Nanobody variants against a Cenarchaeum DUF5655 domain-containing protein

The target was a DUF5655 domain-containing protein from an unclassified Cenarchaeum, or possibly one domain of it: MNSFELFRSRCDSKAQVHIDRTRRFCLSLGDSVVESVRAHRIVYGKGMTMRWFVDVCPGEDSTTIKIQQGRRDEPLIVVIPYKDDISAVFPQIKTAYCTLH

The starting binder was a nanobody (VHH) of 119 residues: EVQLVESGGGVVQPGGSLRLSCAASGSTSSIDMMYWYRQAAGIERELIATITNDGFPMYVDSVKGRFTISRDNSENTMYLQMNSLRAEDTGLYYCAAKVFGSLSEKEYWGQGTLVTVSS

The two are predicted to dock like this:
């Protein structure tokens, strides 16, 4: 069982919808996407140096998405309740991915 | 607030093997990524291997199949197993760690361990 499957197994079904869709989207961005699974979050980055562009943290009632901003030090933080479609944040994730070096 | 100390460097004949260690101390639970770099005399330091927090390894082509990066989170130690060593592998090997943060990324470096491959 890989690290994502183990992480997923600890999530309830609502969180699973959010993390599955976000994972599919992030991996689709390009072959250089790297997934780093942590205890309570999943981080996606670009290349061998893993310049992160999105941090995905499922919580009790919502998923918190942190998105790297190119010229700014602070990430964009978006909270998506499980009743809402996580894909609403995907354009911002794509922008962060595309502006990474 | 993370300290890294490399060890395991030495002199070895071509075709030989060495295992490098990188011991981390301090705020080690915050480490997101760990890296091995090397620097031969007169050239820029080059990244050769990377490992994620959950153990996913990546390598540059020049070391693929010969070097293996791994980590033991219970001992806060990263390793580089180097097999089939060549003269061009000679250099100073550095451990590095990256911590992702909301305000800035932080990078930590060890002081290096010398590897010499000579007949």
């Amino acid at each position: 069982m890989n690290s994502f499957e183990l992480f997923r197994s600890r999530c309830d079904s609502k969180a699973q919808v959010h993390i599955d869709r976000t994972r599919r989207f992030c991996l689709s961005l390009g072959d250089s996407v790297v997934e780093s699974v942590r205890a309570h979050r999943i981080v996606y980055g670009k290349g061998m140096t893993m310049r992160w562009f999105v941090d995905v943290c499922p919580g009790e009632d919502s998923t918190t998405i942190k998105i790297q901003q190119g010229r700014r030090d602070e990430p964009l933080i978006v909270v998506i309740p499980y009743k809402d479609d996580i894909s609403a944040v995907f354009p911002q994730i794509k922008t962060a991915y595309c502006t990474l070096h | 607030e993370v300290q890294l100390v490399e060890s395991g460097g030495g002199v070895v004949q071509p075709g030989g093997s060495l295992r490098l260690s990188c011991a981390a101390s301090g705020s080690t639970s915050s480490i997101d990524m760990m890296y091995w770099y090397r620097q031969a005399a007169g050239i820029e330091r080059e990244l050769i291997a990377t490992i994620t927090n959950d153990g996913f390894p990546m390598y540059v082509d020049s070391v693929k199949g010969r070097f293996t990066i791994s980590r033991d989170n219970s001992e806060n130690t990263m390793y580089l197993q180097m097999n089939s060593l060549r003269a061009e592998d000679t250099g100073l090997y550095y451990c590095a760690a990256k911590v992702f943060g909301s305000l800035s990324e932080k990078e930590y470096w060890g002081q290096g361990t010398l590897v010499t491959v000579s007949s």

The site included a target strand running from Val34 to Val37, the adjoining Arg38, Ser3 in a helix, the stretch from Met48 to Trp52, and a loop around Glu74. The nanobody met it with its three binding loops (CDR1, CDR2 and CDR3) and some framework residues. Numbering is sequential along each chain and follows no antibody scheme. All structures and binding outcomes were computed, with no measurements behind them.

Mutant 1. T50V changed a CDR2 threonine that lay against target Met48 and hydrogen-bonded to its backbone. This binder was predicted to bind far less avidly than the starting design. No reliable complex emerged. Valine is nearly the same size as threonine but has no hydroxyl, so the lost hydrogen bond was the likely cause.

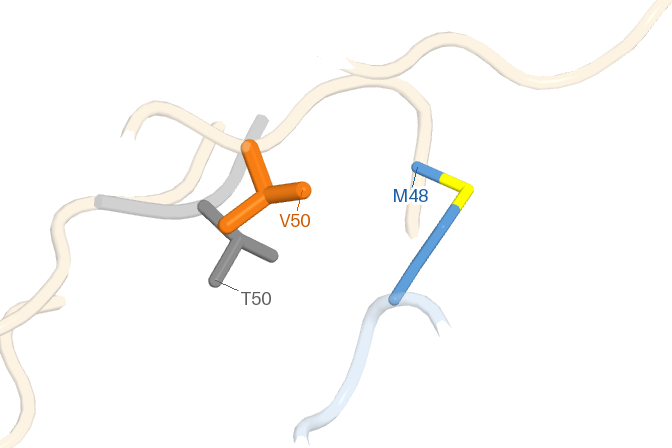
T50V beside target Met48, with the old side chain in gray, the new one in orange and the target in blue. Throughout, dashed lines are the polar contacts of just the one model drawn; the text goes by what most predictions agree on, which may be fewer bonds.

Mutant 2. T52Y replaced a CDR2 threonine that rested on target Ser36. On evaluation, its computed binding was much weaker than that of the start. The binder could not be placed with confidence, perhaps because there was no room for a ring so close to the target strand.

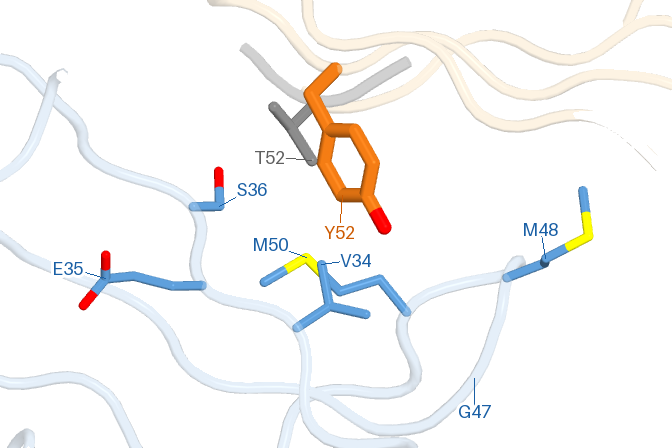
T52Y with target Val34, Glu35, Ser36, Gly47, Met48 and Met50.

Mutant 3. D32W altered the CDR1 aspartate that formed a salt bridge with target Arg38. In the prediction, it seemed to hurt binding severely. The docking became uncertain. Tryptophan removed the negative charge facing the arginine and added bulk, and either could have contributed.

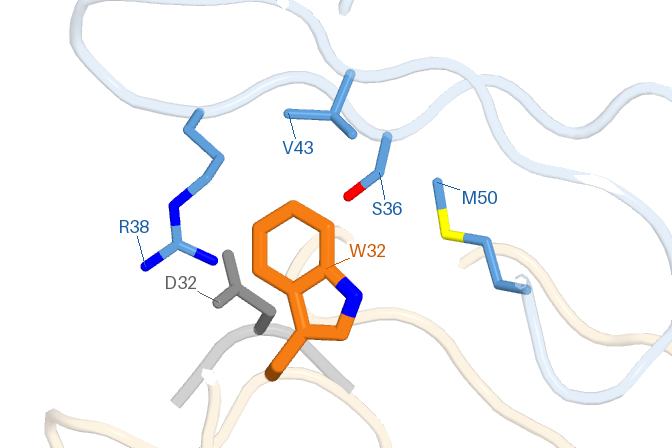
D32W with target Ser36, Arg38, Val43 and Met50.

Mutant 4. D54L replaced a CDR2 aspartate that touched target Ser3 and Val37, hydrogen-bonding to the serine and to the valine's backbone. The mutation was predicted to be highly detrimental relative to the start. No dependable binding mode was found. Leucine branches like aspartate, but its side chain cannot accept hydrogen bonds, which probably mattered here.

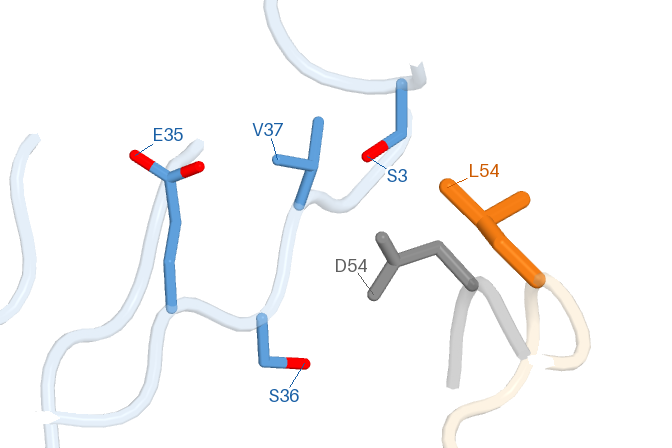
D54L with target Ser3, Glu35, Ser36 and Val37.

Mutant 5. T52I changed the threonine that lay on target Ser36. It rendered the modelled binder far less potent at binding than the start, which remained the best design so far. The complex was again poorly defined. Isoleucine kept threonine's branching, so its greater size or missing hydroxyl was the likelier problem.

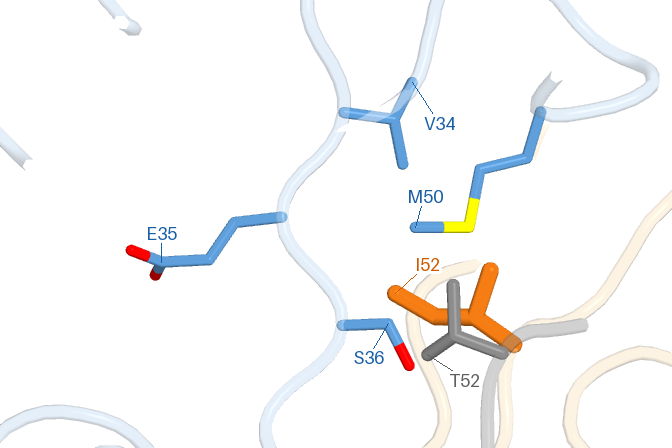
T52I with target Val34, Glu35, Ser36 and Met50.

Mutant 6. S104G removed the side chain of a CDR3 serine that had no lasting contact with the target. This binder was expected to bind more avidly than the start, and it became the best design so far. Gly104 grazed target Trp52 and Arg71, while binder Phe100 lost its packing against target Met50. These contacts did not readily explain the gain, though glycine's backbone freedom may have let the loop settle more comfortably.

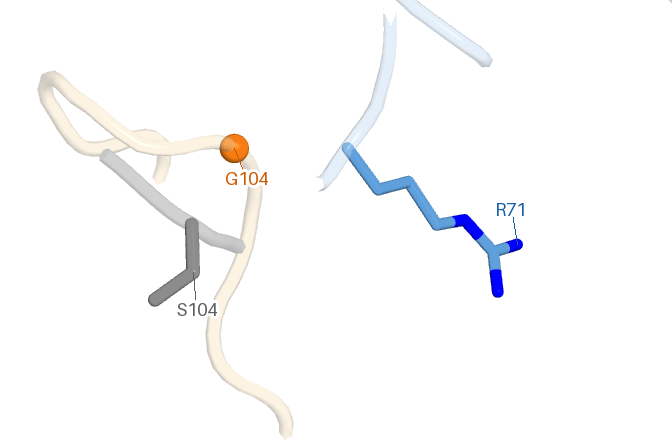
S104G with target Arg71.

Mutant 7. Y35R, made with S104G in place, replaced a CDR1 tyrosine that leaned on target Thr49 and hydrogen-bonded to its backbone. Computed binding was far weaker than for the best design so far. No trustworthy arrangement resulted. Arginine can donate hydrogen bonds, but its flexible, charged chain was probably a poor substitute for a rigid ring.

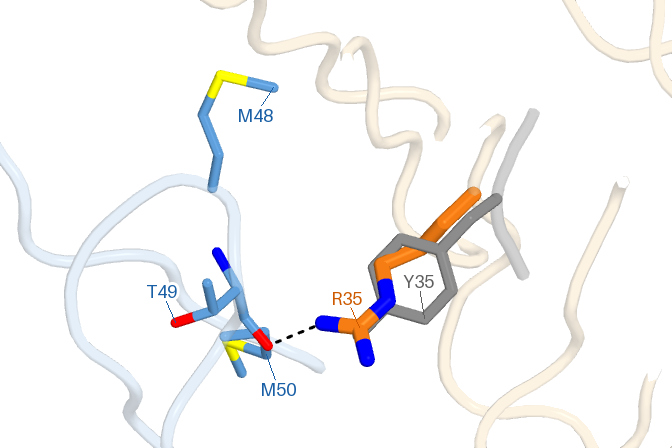
Y35R with target Met48, Thr49 and Met50.

Mutant 8. S29H changed a CDR1 serine whose backbone hydrogen-bonded to target Arg38. It seemed not to matter for predicted binding and was not kept. His29 made the same bond, and a contact through the main chain plausibly depended little on the side chain.

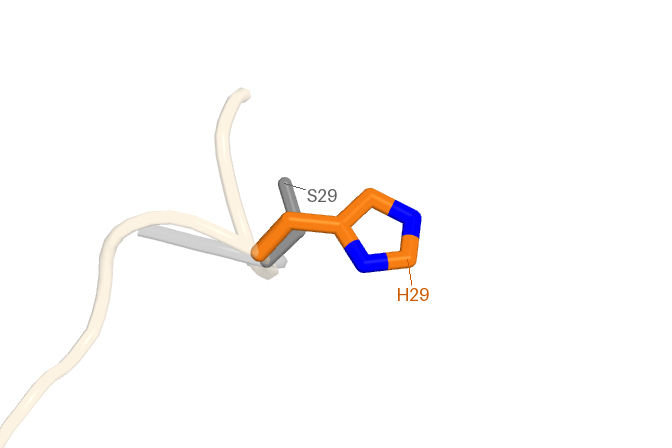
S29H, with no target residue near enough to be drawn.

Mutant 9. T52Y, now on the S104G background, replaced the threonine next to target Ser36. It was predicted to be strongly detrimental relative to the best design so far. As before, the binder found no convincing placement, suggesting that the CDR3 change had not eased the constraint in CDR2.

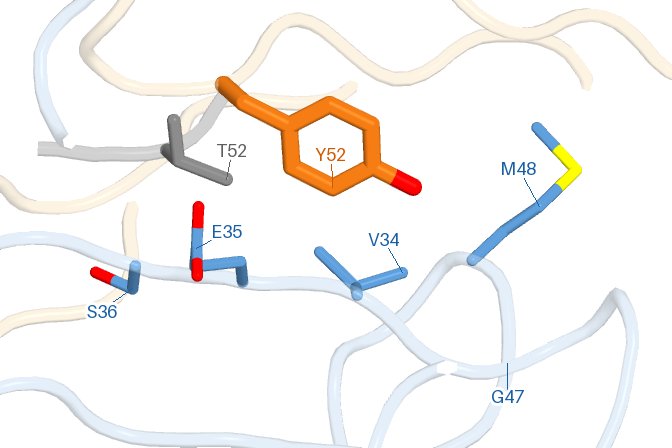
T52Y with target Val34, Glu35, Ser36, Gly47 and Met48.

Mutant 10. Y35N exchanged the tyrosine that packed against target Thr49 and bonded to its backbone. It left the binder much less potent in predicted binding than the best design so far. The model gave no firm complex. Asparagine was probably too short to reach that backbone or fill the space left by the ring.

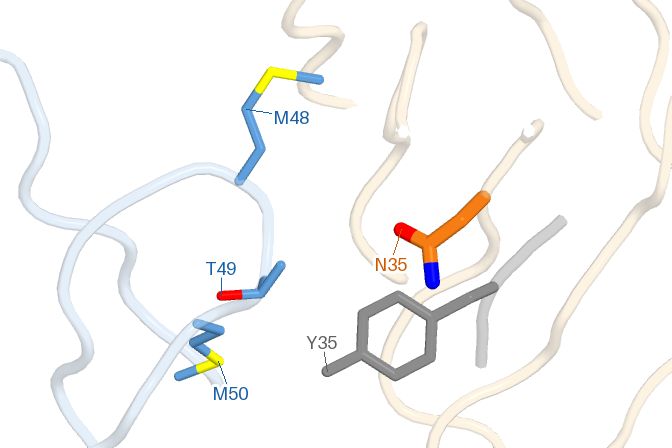
Y35N with target Met48, Thr49 and Met50.

Mutant 11. M33V shortened a CDR1 methionine that sat against target Met50. This binder was predicted to bind more avidly than the best design so far, and M33V was carried forward with S104G. Val33 still touched Met50, and target Ser36 gained a hydrogen bond from the backbone of binder Asn53 and a contact with binder Asp54. The compact valine may have preserved the hydrophobic contact while letting CDR2 sit closer to the strand.

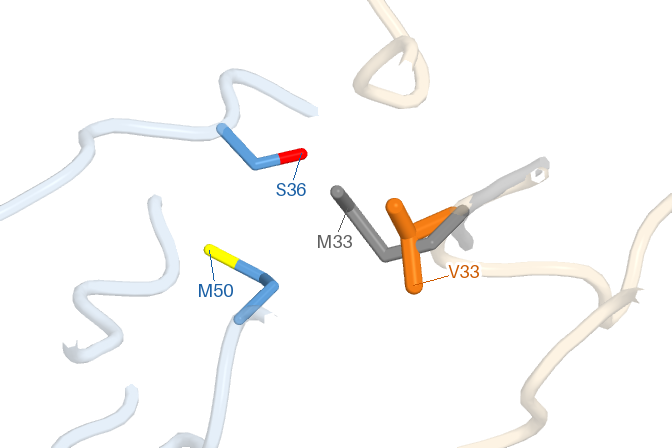
M33V with target Ser36 and Met50.

Mutant 12. S102K replaced a CDR3 serine that only brushed target Asp73, Glu74 and Pro75. It was computed to bind about as strongly as the best design so far and was set aside. Despite the acidic residues nearby, Lys102 made no persistent contact, perhaps because it stayed in solvent.

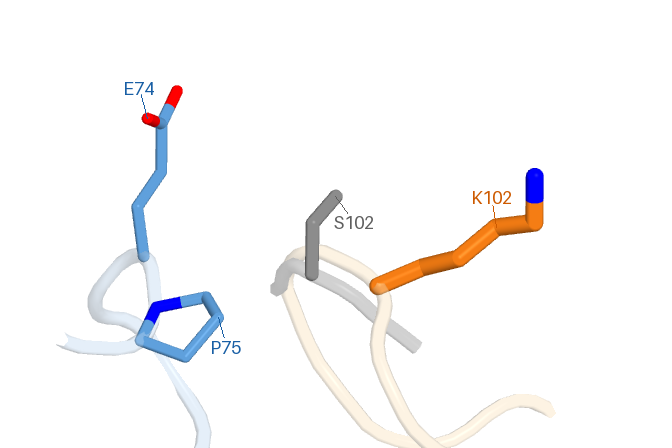
S102K with target Glu74 and Pro75.

Mutant 13. N53Y changed a CDR2 asparagine that lay against target Arg38 and bonded through its own backbone to target Ser36. It seemed to help predicted binding, and it joined M33V and S104G in the best design so far. Tyr53 kept both interactions, so the contacts alone did not explain the gain. An aromatic ring may offer the arginine a broader surface, possibly with cation–π attraction.

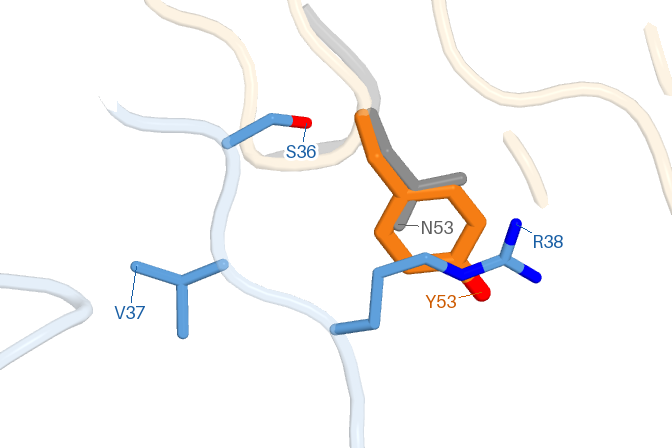
N53Y with target Ser36, Val37 and Arg38.

Mutant 14. L103P replaced a CDR3 leucine that rested on target Glu74. It was predicted to be roughly neutral relative to the best design so far and was not retained. Pro103 only skimmed target Arg71 to Glu74, while binder Glu105 gained a salt bridge to target Arg71. The new charge pair may have offset the lost packing.

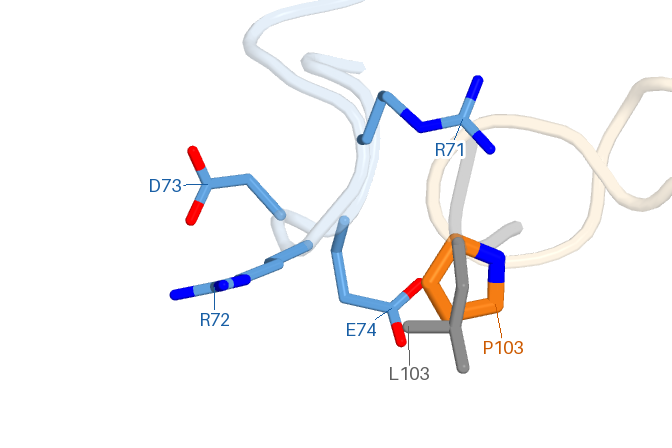
L103P with target Arg71, Arg72, Asp73 and Glu74.

Mutant 15. Y53Q exchanged the tyrosine that touched target Arg38 and made a backbone hydrogen bond to target Ser36. It rendered the modelled binder less potent at binding, so Tyr53 stayed. Gln53 still touched Arg38 and even hydrogen-bonded to it, but the bond to Ser36 was gone. Both asparagine and glutamine ranked below tyrosine, suggesting that a ring suited this position better than an amide.

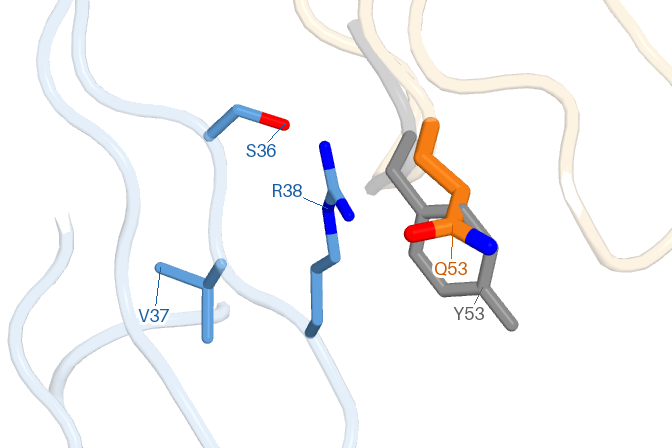
Y53Q with target Ser36, Val37 and Arg38.

Mutant 16. Y35E put an acid in place of the tyrosine that packed and hydrogen-bonded at target Thr49. This binder was expected to bind less avidly than the best design so far. Glu35 scarcely reached Thr49, the hydrogen bond disappeared, and binder Glu105 lost its packing against target Trp52. Like arginine and asparagine, glutamate apparently could not replace the combination of ring and hydroxyl.

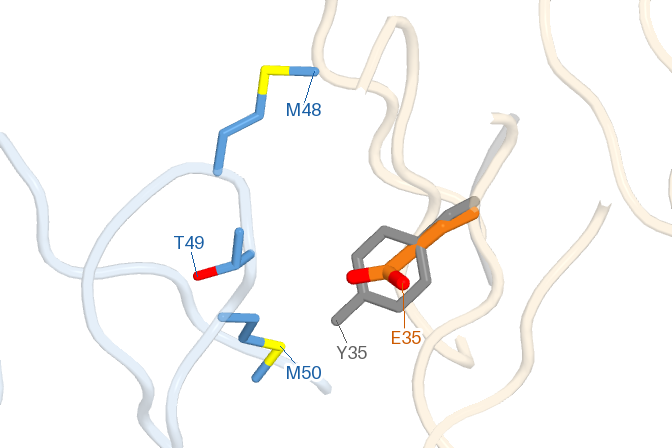
Y35E with target Met48, Thr49 and Met50.

Mutant 17. D32S replaced the aspartate that lay against target Arg38 and formed a salt bridge with it. Computed binding was far weaker than for the best design so far. No reliable docking was obtained. Since small serine and bulky tryptophan both fared badly, loss of the charge was the simplest shared explanation.

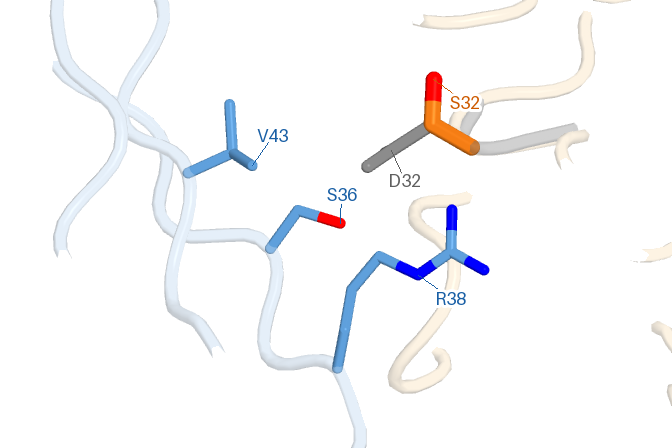
D32S laid onto the earlier design's pose, with target Ser36, Arg38 and Val43.

Mutant 18. D54N made an amide of the aspartate that hydrogen-bonded to target Ser3 and the backbone of target Val37. It seemed to hurt predicted binding and was dropped. Asn54 still touched both residues and kept the Val37 bond, but lost the one to Ser3. A carboxylate, with two accepting oxygens, was probably better able to serve both partners.

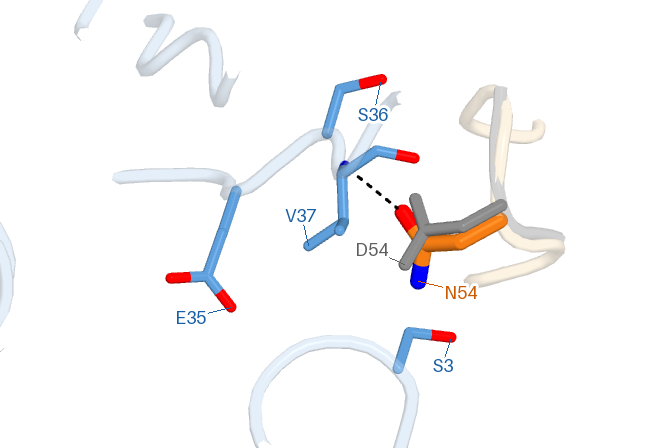
D54N with target Ser3, Glu35, Ser36 and Val37.

Mutant 19. D54P substituted proline for the same aspartate bridging target Ser3 and Val37. It was predicted to be very detrimental relative to the best design so far. Pro54 touched only Ser3 and made neither hydrogen bond. Binder Tyr53 gained a backbone-to-backbone bond with target Val37, but binder Thr52 came away from target Ser36. Proline likely reshaped the loop as well as removing its polar anchor.

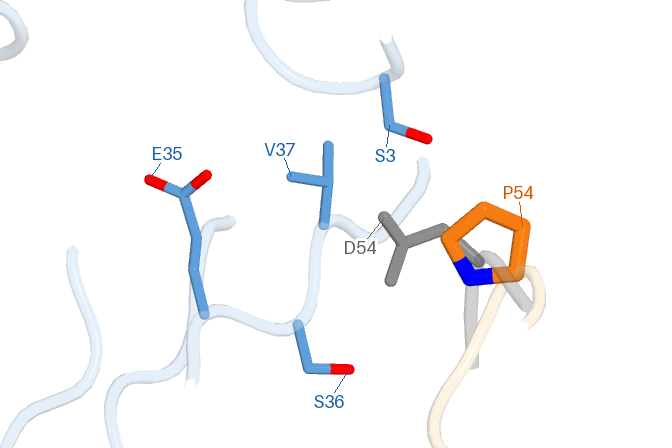
D54P with target Ser3, Glu35, Ser36 and Val37.

The best design overall was mutant 13, carrying M33V, N53Y and S104G. It was predicted to bind far better than the start, and its interface was modelled with confidence.

Its sequence was: EVQLVESGGGVVQPGGSLRLSCAASGSTSSIDVMYWYRQAAGIERELIATITYDGFPMYVDSVKGRFTISRDNSENTMYLQMNSLRAEDTGLYYCAAKVFGSLGEKEYWGQGTLVTVSS

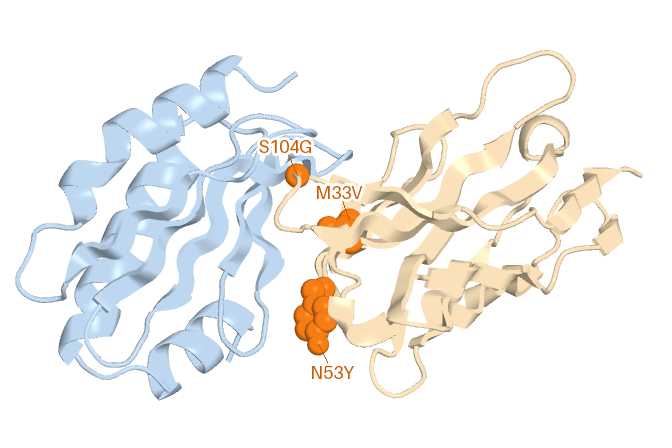
The final complex, with the target in pale blue, the binder in pale orange and the side chains that differ from the start as orange spheres.

Against this target, the predictions favored a binder with closely fitted polar groups. Binder Asp32 supplied a negative charge for target Arg38, and binder Asp54 a carboxylate for target Ser3 and the Val37 backbone. Binder Thr50 and Tyr35 offered hydroxyls to the target backbone at Met48 and Thr49, respectively. Around these anchors, the preferred binder residues were a small threonine at 52, a compact hydrophobic valine at 33 against target Met50, and an aromatic tyrosine at 53 against target Arg38.

In CDR3, the predictions favored glycine at 104, whose backbone bonded to target Trp52 in the final model. There, binder Phe100 packed against target Val43, Met50 and Trp52, binder Glu105 paired with target Arg51, and binder Leu47, Met58 and Val60 gathered around target Met48, although none of these was varied. Binder positions 29, 102 and 103 each tolerated the one substitution tried. The changes to avoid, by these predictions, were removing the charge at 32 or 54, losing the hydroxyl at 50, replacing the tyrosine at 35, and putting a larger side chain at 52.